Minibinder substitutions against a DUF1415 domain-containing protein

This site on a DUF1415 domain-containing protein mixes two kinds of chemistry. Its helices expose leucine, valine and alanine side chains among polar and mostly acidic neighbours, so a binder must cover nonpolar surface while accommodating the charges beside it. All structures and binding effects here are model predictions, and experiments might show otherwise.

Target sequence: MPERPLDADVIAMTRAWVARFVVARNICPFAGREVRRDTIRHALVRGDDPQVMLHALVDECRRLDAEPAIDTTLMILPDGMSDFEDYLDLLNVAEALLEAEGYAGIYQLASFHPEYVFAGAPAEDPANYTNRSPWPMWHLLRETSVEAAVAAYPDPESIPERNVDALREAGHAVLAEEWAACRAVRADE

Starting binder, 63 residues: MKYRKRFSEEIRDEFWEYVDEELEKNYKNLDSEEYLEVLIELMLEFIKKVRFYSREENEYFFI

The two are predicted to dock like this:
Amino acid sequence: MPERPLDADVIAMTRAWVARFVVARNICPFAGREVRRDTIRHALVRGDDPQVMLHALVDECRRLDAEPAIDTTLMILPDGMSDFEDYLDLLNVAEALLEAEGYAGIYQLASFHPEYVFAGAPAEDPANYTNRSPWPMWHLLRETSVEAAVAAYPDPESIPERNVDALREAGHAVLAEEWAACRAVRADE
Amino acid sequence: MKYRKRFSEEIRDEFWEYVDEELEKNYKNLDSEEYLEVLIELMLEFIKKVRFYSREENEYFFI
């Protein structure tokens, strides 16, 4: 496998994961609309420099300020965050940066990583697949969109437990195969 | 389902104290883009210092 896949391929893998896993397994009940409306921005940040990634985060927040047609942004970090602990360290800085730039209560980040492990869970727990994207990424969300989605959904507090139960029922082997299939997607295939 | 852990409150207070002190002492009259670049640099420098000085794994505030 090439060390640096093409930009279009990285985006195609991510789009496939959103459609075939997140939406199809109802991991996020709100994502289907955004996929159909084509309002998810995929922002690819190449390179392994954390300064570039953090600056890009602020740039993407400024873009959300200016472009209400973007419902949400997936910032994809394919080159420099392969180590999950390094990814989490940078995520802590990213969240502090949002606060420092005056975006607390306006935007928030959700974390996704190929090796995602929830606190207190074993690495083999199938439930970890709720957050195991094909590439490391930050999901940049509008707080107002999150509030509206929560208010419109009849029992939002049950979503994490239902996801855990469903993924544990499916099992690690099935989910690993689905994950690998998303990573095999290429643009124009 | 458990969310990932954040900085402890103590480390977060130390973080902002470091950043604020460095900005005040060493960086004056920054425009908004210069401020952002310096802020990011200081944040990244702090994370390295914290990891270098913390030797007690049982009391880790990361993850």
């Amino acid at each position: 496998m090439p060390e640096r896949p093409l930009d279009a391929d990285v985006i195609a893998m991510t789009r496939a994961w959103v459609a075939r896993f997140v939406v199809a397994r109802n991991i996020c009940p709100f994502a289907g609309r955004e996929v159909r409306r084509d309002t998810i921005r995929h922002a690819l940040v190449r390179g392994d420099d954390p300064q570039v990634m953090l600056h890009a985060l602020v740039d993407e927040c400024r873009r959300l300020d200016a472009e209400p047609a973007i419902d949400t942004t997936l910032m994809i970090l394919p080159d420099g965050m392969s180590d999950f602990e390094d990814y989490l360290d940078l995520l802590n800085v990213a969240e502090a940066l949002l606060e420092a730039e005056g975006y607390a209560g306006i935007y928030q980040l959700a974390s996704f990583h190929p090796e995602y492990v929830f606190a207190g869970a074993p690495a083999e727990d199938p439930a970890n697949y709720t957050n195991r994207s094909p590439w490391p990424m930050w999901h940049l969300l509008r707080e107002t969109s999150v509030e509206a989605a929560v208010a419109a959904y009849p029992d939002p507090e049950s979503i994490p437990e239902r996801n855990v139960d469903a993924l544990r029922e499916a099992g690690h082997a099935v989910l690993a195969e689905e994950w690998a299939a998303c990573r095999a997607v290429r643009a124009d295939e | 389902m458990k969310y990932r852990k954040r900085f402890s409150e103590e480390i977060r207070d130390e973080f902002w104290e470091y950043v604020d002190e460095e900005l005040e002492k060493n960086y004056k009259n920054l425009d908004s883009e210069e401020y952002l670049e310096v802020l990011i640099e200081l944040m990244l420098e702090f994370i390295k210092k914290v990891r270098f000085y913390s030797r007690e794994e049982n009391e880790y505030f990361f993850i």

Substitutions are always in the binder. Each mutant is built on and compared with the template, meaning the best design so far.

Mutant 1. R6Q, F7M and M43I against the template: predicted binding is worse. In the binder's N-terminal loop, position 6 loses its salt bridge to target E95, and position 7 moves from target N92 to A96. On helix 2, I43 covers target V93, A96 and L97 as methionine did. The binder shifts, and its R51 loses salt bridges to target D86 and D89. No single substitution can be blamed, and none is kept.

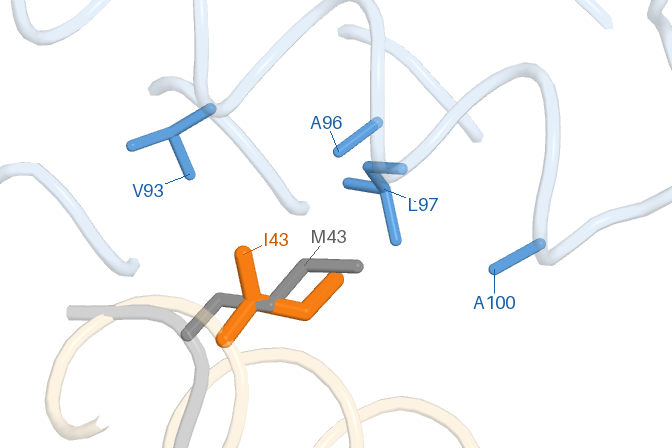
M43I beside target V93, A96, L97 and A100, with the old side chain gray, the new one orange and target residues blue. These views use one predicted model apiece and draw its polar contacts as dashes; the description keeps to bonds found in a majority of the models.

Mutant 2. Under W16N, E37S and F62M, modelled binding is better. On helix 1, N16 gives up the tryptophan's packing against target A96 and A100. On helix 2, E37 only grazed target Q51 and H55, whereas the shorter S37 hydrogen-bonds to H55. Loop position 62 has no lasting contact either way. The new bond may help, though its share cannot be separated. This mutant becomes the template.

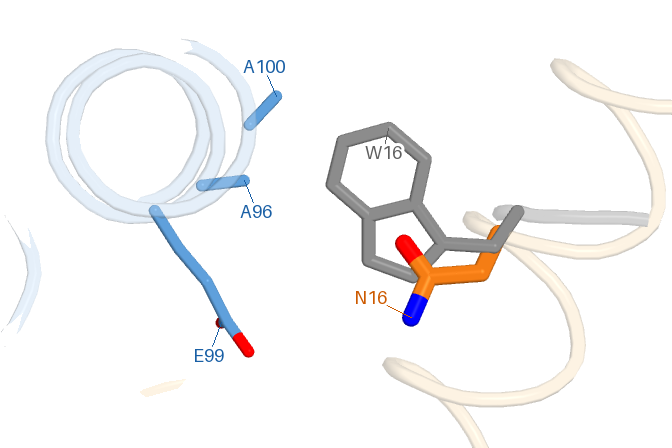
W16N with target A96, E99 and A100.

Mutant 3. Due to R4Y, R6K and Y60E, the predicted interaction is undermined. Loop residue Y4 still rests on target L88, and K6 keeps the salt bridge to target E95, though not the packing. On helix 3, E60 loses the tyrosine's hydrogen bonds to target D89 and N92. A new carboxylate near this acidic surface is a plausible cost, but it is not tested alone. The template stays.

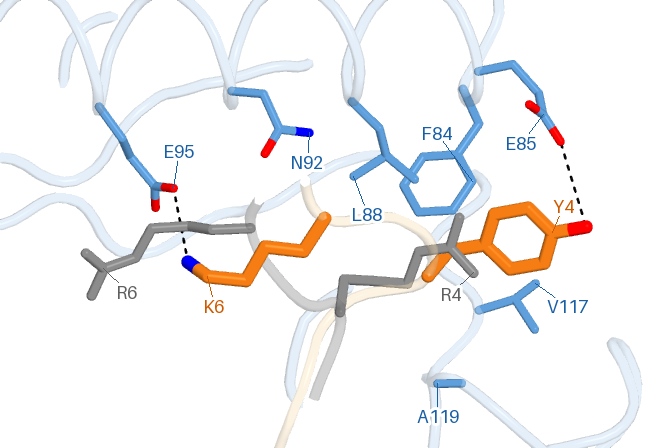
R4Y and R6K among target residues including L88, N92 and E95.

Mutant 4. S8M compared with the template is computed to bind worse. The loop serine had no persistent contact, and methionine reaches target N92. However, the binder shifts, its F7 loses a backbone hydrogen bond to that same N92, and its Y3 leaves target F118. The added bulk seems to displace more useful contacts, and S8 is retained.

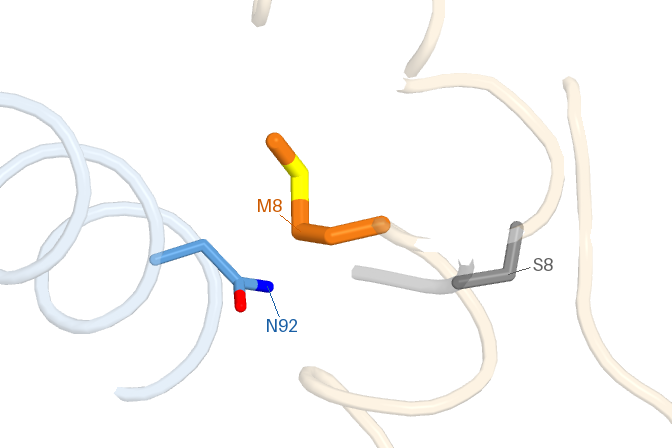
S8M next to target N92.

Mutant 5. Under R12G, predicted binding is far worse. This helix 1 arginine lay against target A96 and formed a salt bridge with target E99, and glycine does neither. The binder moves, and the bond from its F7 backbone to target N92 disappears. Glycine may also destabilize the helix, so charge need not be the whole explanation. R12 stays.

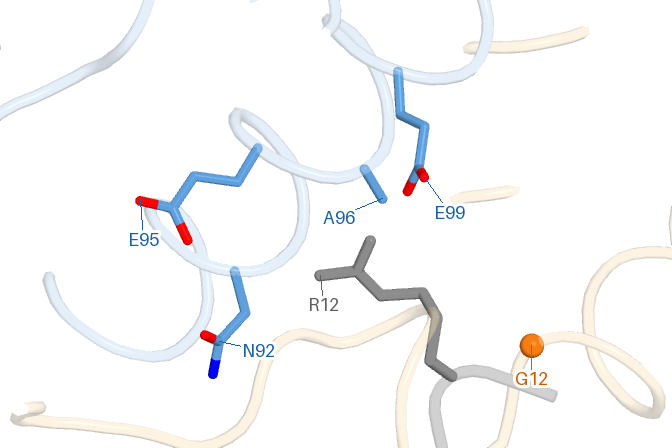
R12G with target N92, E95, A96 and E99.

Mutant 6. Due to F7Q, I40N and L44D, the modelled interaction is severely undermined. No reliable binding geometry emerges, so the new contacts are unknown. In the template, F7 lies on target N92, while on helix 2, I40 covers target Q51, L54, H55 and L97, and L44 covers target P50, Q51 and L54. Making all three polar probably removes much of the hydrophobic contact. The mutant is dropped.

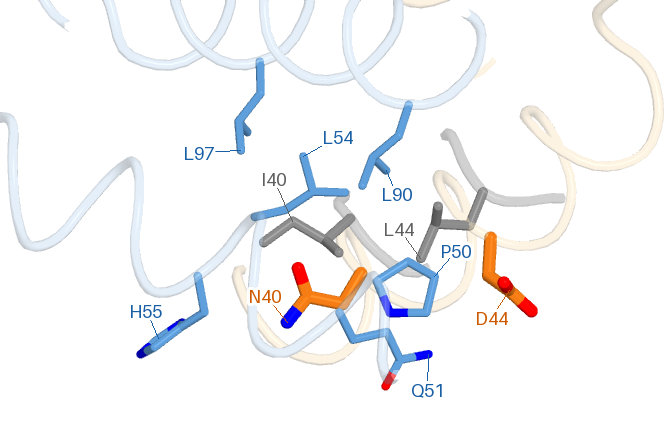
I40N and L44D with target residues including P50, Q51, L54, H55 and L97.

Mutant 7. Y60F versus the template: predicted binding is worse. Removing the hydroxyl from this helix 3 residue ends its hydrogen bonds to target D89 and N92, and the binder repositions. Both phenylalanine and the earlier glutamate lack a side-chain donor, which suggests that the hydroxyl helps seat this template. Y60 is kept.

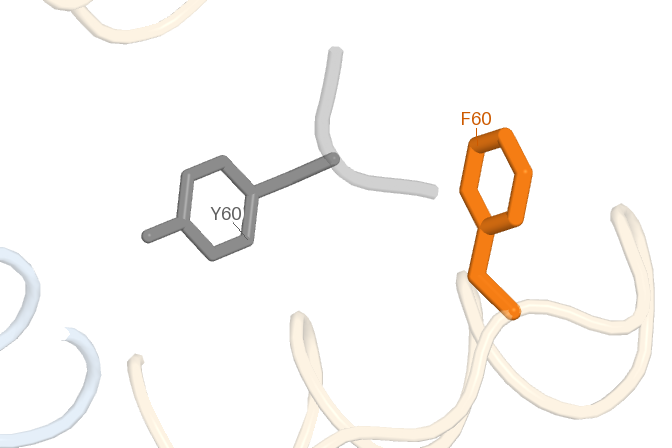
Y60F, with the old binder overlaid on the new pose and no target residue near enough to draw.

Mutant 8. Under K2T and L39R, computed binding improves. Loop residue T2 preserves the backbone-to-backbone hydrogen bond with target A119 and adds packing there. On helix 2, position 39 trades contact with target L97 for packing on A100 and a salt bridge to E101. Arginine plausibly suits this border, having a nonpolar stem and a charged tip. Binder N16 also settles on target A96 and bonds to its backbone, although binder D13 comes close to the like-charged target E99. Both substitutions enter the template, with the credit undivided.

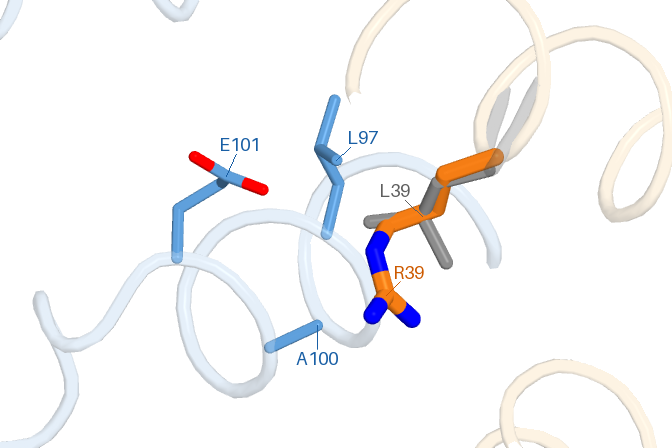
L39R with target L97, A100 and E101.

Mutant 9. With T2R and I47N, the predicted interaction is essentially undisturbed. R2 loses the backbone bond and packing with target A119 and only brushes target E85. On helix 2, N47 lies against target V93 as isoleucine did. Both positions appear tolerant, unless opposing effects cancel. The template is unchanged.

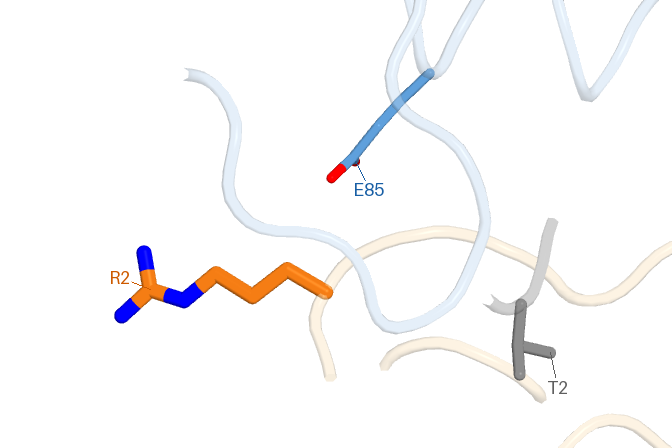
T2R near target E85, with the old binder overlaid on the new pose.

Mutant 10. F7S against the template: modelled binding is far worse. Serine loses both the packing and the backbone hydrogen bond with target N92. The binder shifts, and its M1, T2 and R4 lose contacts with target F118, A119 and E85, respectively. Since serine has the same backbone groups, the ring probably holds the loop in position. That also fits the poorer mutants carrying methionine or glutamine here. F7 stays.

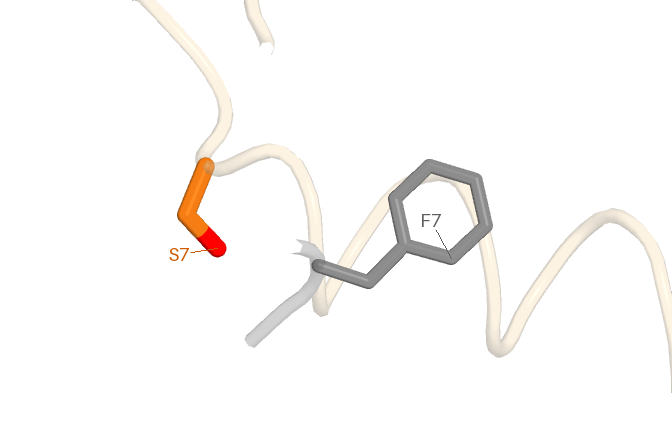
F7S, with the old binder overlaid on the new pose and no target residue within drawing range.

Mutant 11. Under R6T, predicted binding is about the same. The loop arginine packed and formed a salt bridge with target E95, and hydrogen-bonded to the backbone of target L109. Threonine makes only glancing contact with target L91, N92 and E95. Binder R4 gains packing on target F118, which may compensate, while binder Y60 loses its bond to target D89. The salt bridge looks dispensable here, but the template keeps R6.

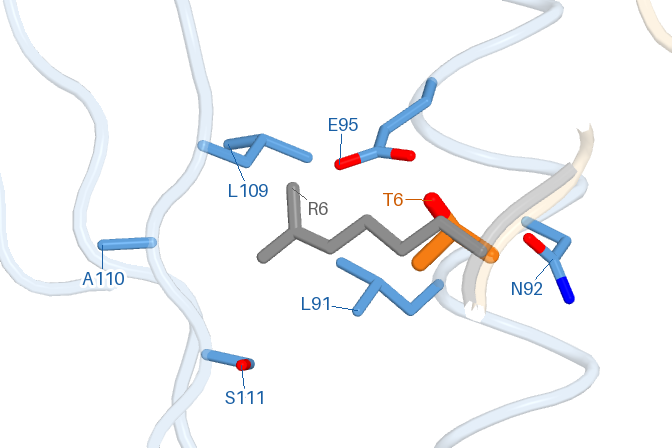
R6T with nearby target residues including L91, N92, E95 and L109.

Mutant 12. Due to N58R, the computed interaction is reinforced. The helix 3 asparagine hardly reached target A119, arginine has no stable contact, and binder Y60 loses its hydrogen bond to target D89. These contacts do not explain the gain, though longer-range attraction to the acidic target is one possibility. R58 joins the template.

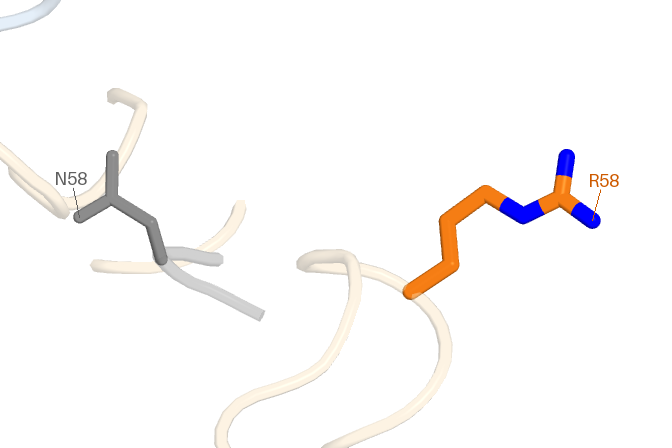
N58R, with the old binder overlaid on the new pose and no target residue close enough to show.

Mutant 13. S8M, I47K and K49M relative to the template: predicted binding is worse. On helix 2, K47 keeps the packing on target D89 and V93 and adds a salt bridge to D89, while position 49 stays out of contact. M8 just skims target N92. The binder shifts, gaining contacts along helix 2 but losing those of its M1, T2 and Y3 with target F118, A119 and L88. This resembles the disturbance from S8M alone, so K47 may not be at fault. Nothing is carried forward.

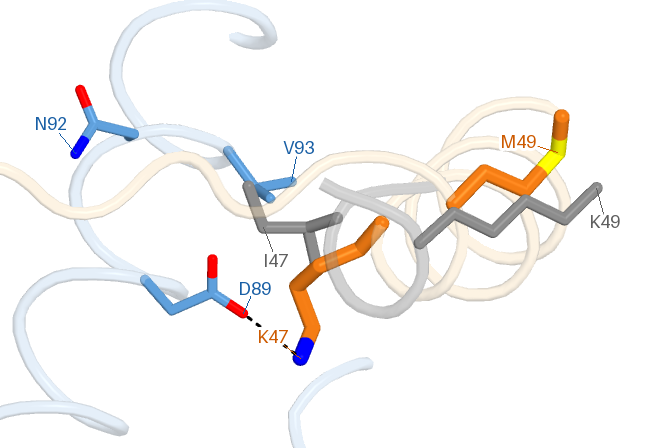
I47K and K49M, with target D89, N92 and V93.

Mutant 14. Under I40E, modelled binding is far worse. Glutamate still lies against target Q51, L54 and H55, and even hydrogen-bonds to Q51 and H55, but contact with target L97 is gone. The binder moves, and its Y3 comes off target L91 and N92. The new bonds probably cannot repay the cost of burying a charge beside leucines, consistent with the earlier mutant carrying I40N. I40 remains.

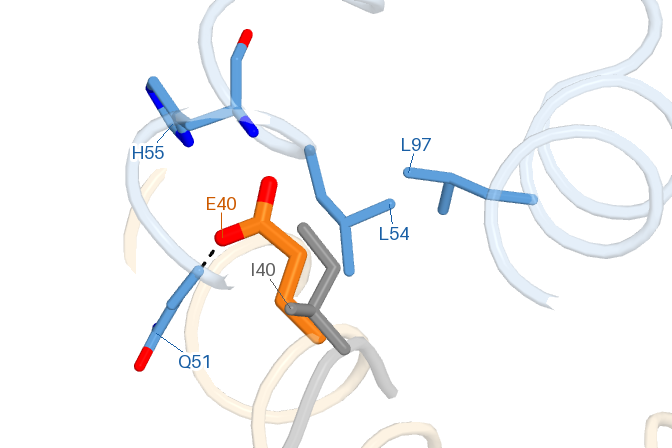
I40E with target Q51, L54, H55 and L97.

Mutant 15. Due to S8M and F61L, the predicted interaction is greatly weakened. M8 again presses on target N92 and the binder shifts, with its T2 losing the bond to target A119 and its Y3 leaving target L88 and L91. Position 61 on helix 3 has no steady target contact before or after. F61 might support the binder's own fold, but its role is not isolated. Neither substitution is kept.

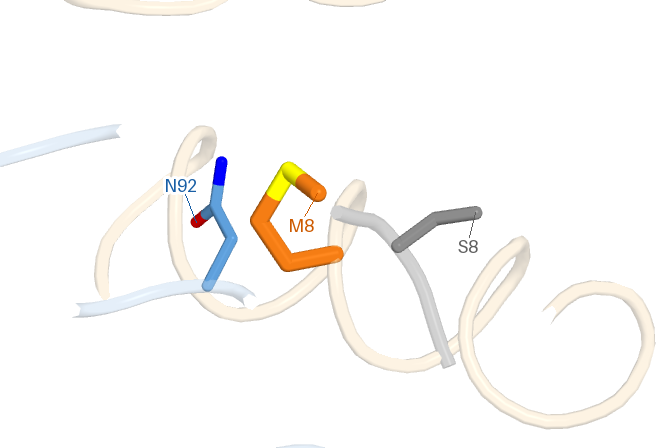
S8M beside target N92.

The best design is mutant 12, which carries K2T, W16N, E37S, L39R, N58R and F62M. It is predicted to bind far better than the starting binder, and its interface is modelled with confidence.

Final sequence: MTYRKRFSEEIRDEFNEYVDEELEKNYKNLDSEEYLSVRIELMLEFIKKVRFYSREEREYFMI

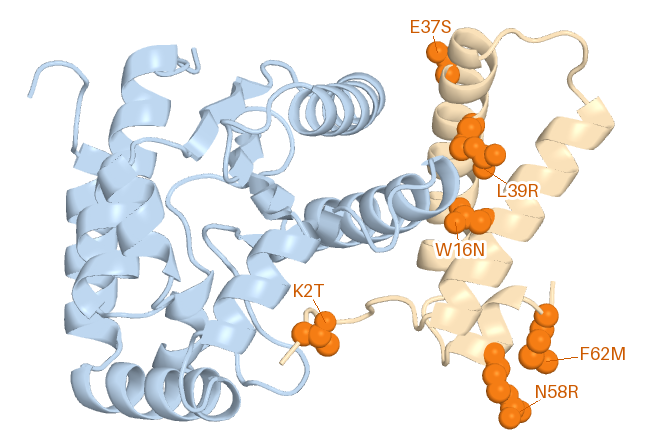
The final complex, with the target pale blue, the binder pale orange and side chains that differ from the start as orange spheres.

The predictions favor a hydrophobic face on binder helix 2, with L36, I40, M43 and L44 covering the target surface around L54, V58, V93 and L97. They also favor an aromatic ring at binder position 7 against target N92, a small residue at 8, and arginine at 12 beside target E95 and A96. Around this core, binder R4 and K5 pair with target E85, R39 with target E101, R51 with target D86 and D89, and E33 with target R62, while S37 bonds to target H55. These peripheral contacts are not tested singly. Y60 and R58 are each favored, although neither holds a steady target contact in the final model.

Binder positions 2, 6 and 47 appear more forgiving. The predictions argue against a buried charge at 40, serine at 7, glycine at 12 and methionine at 8, and against any new contact that comes at the price of pulling the N-terminal loop off the target.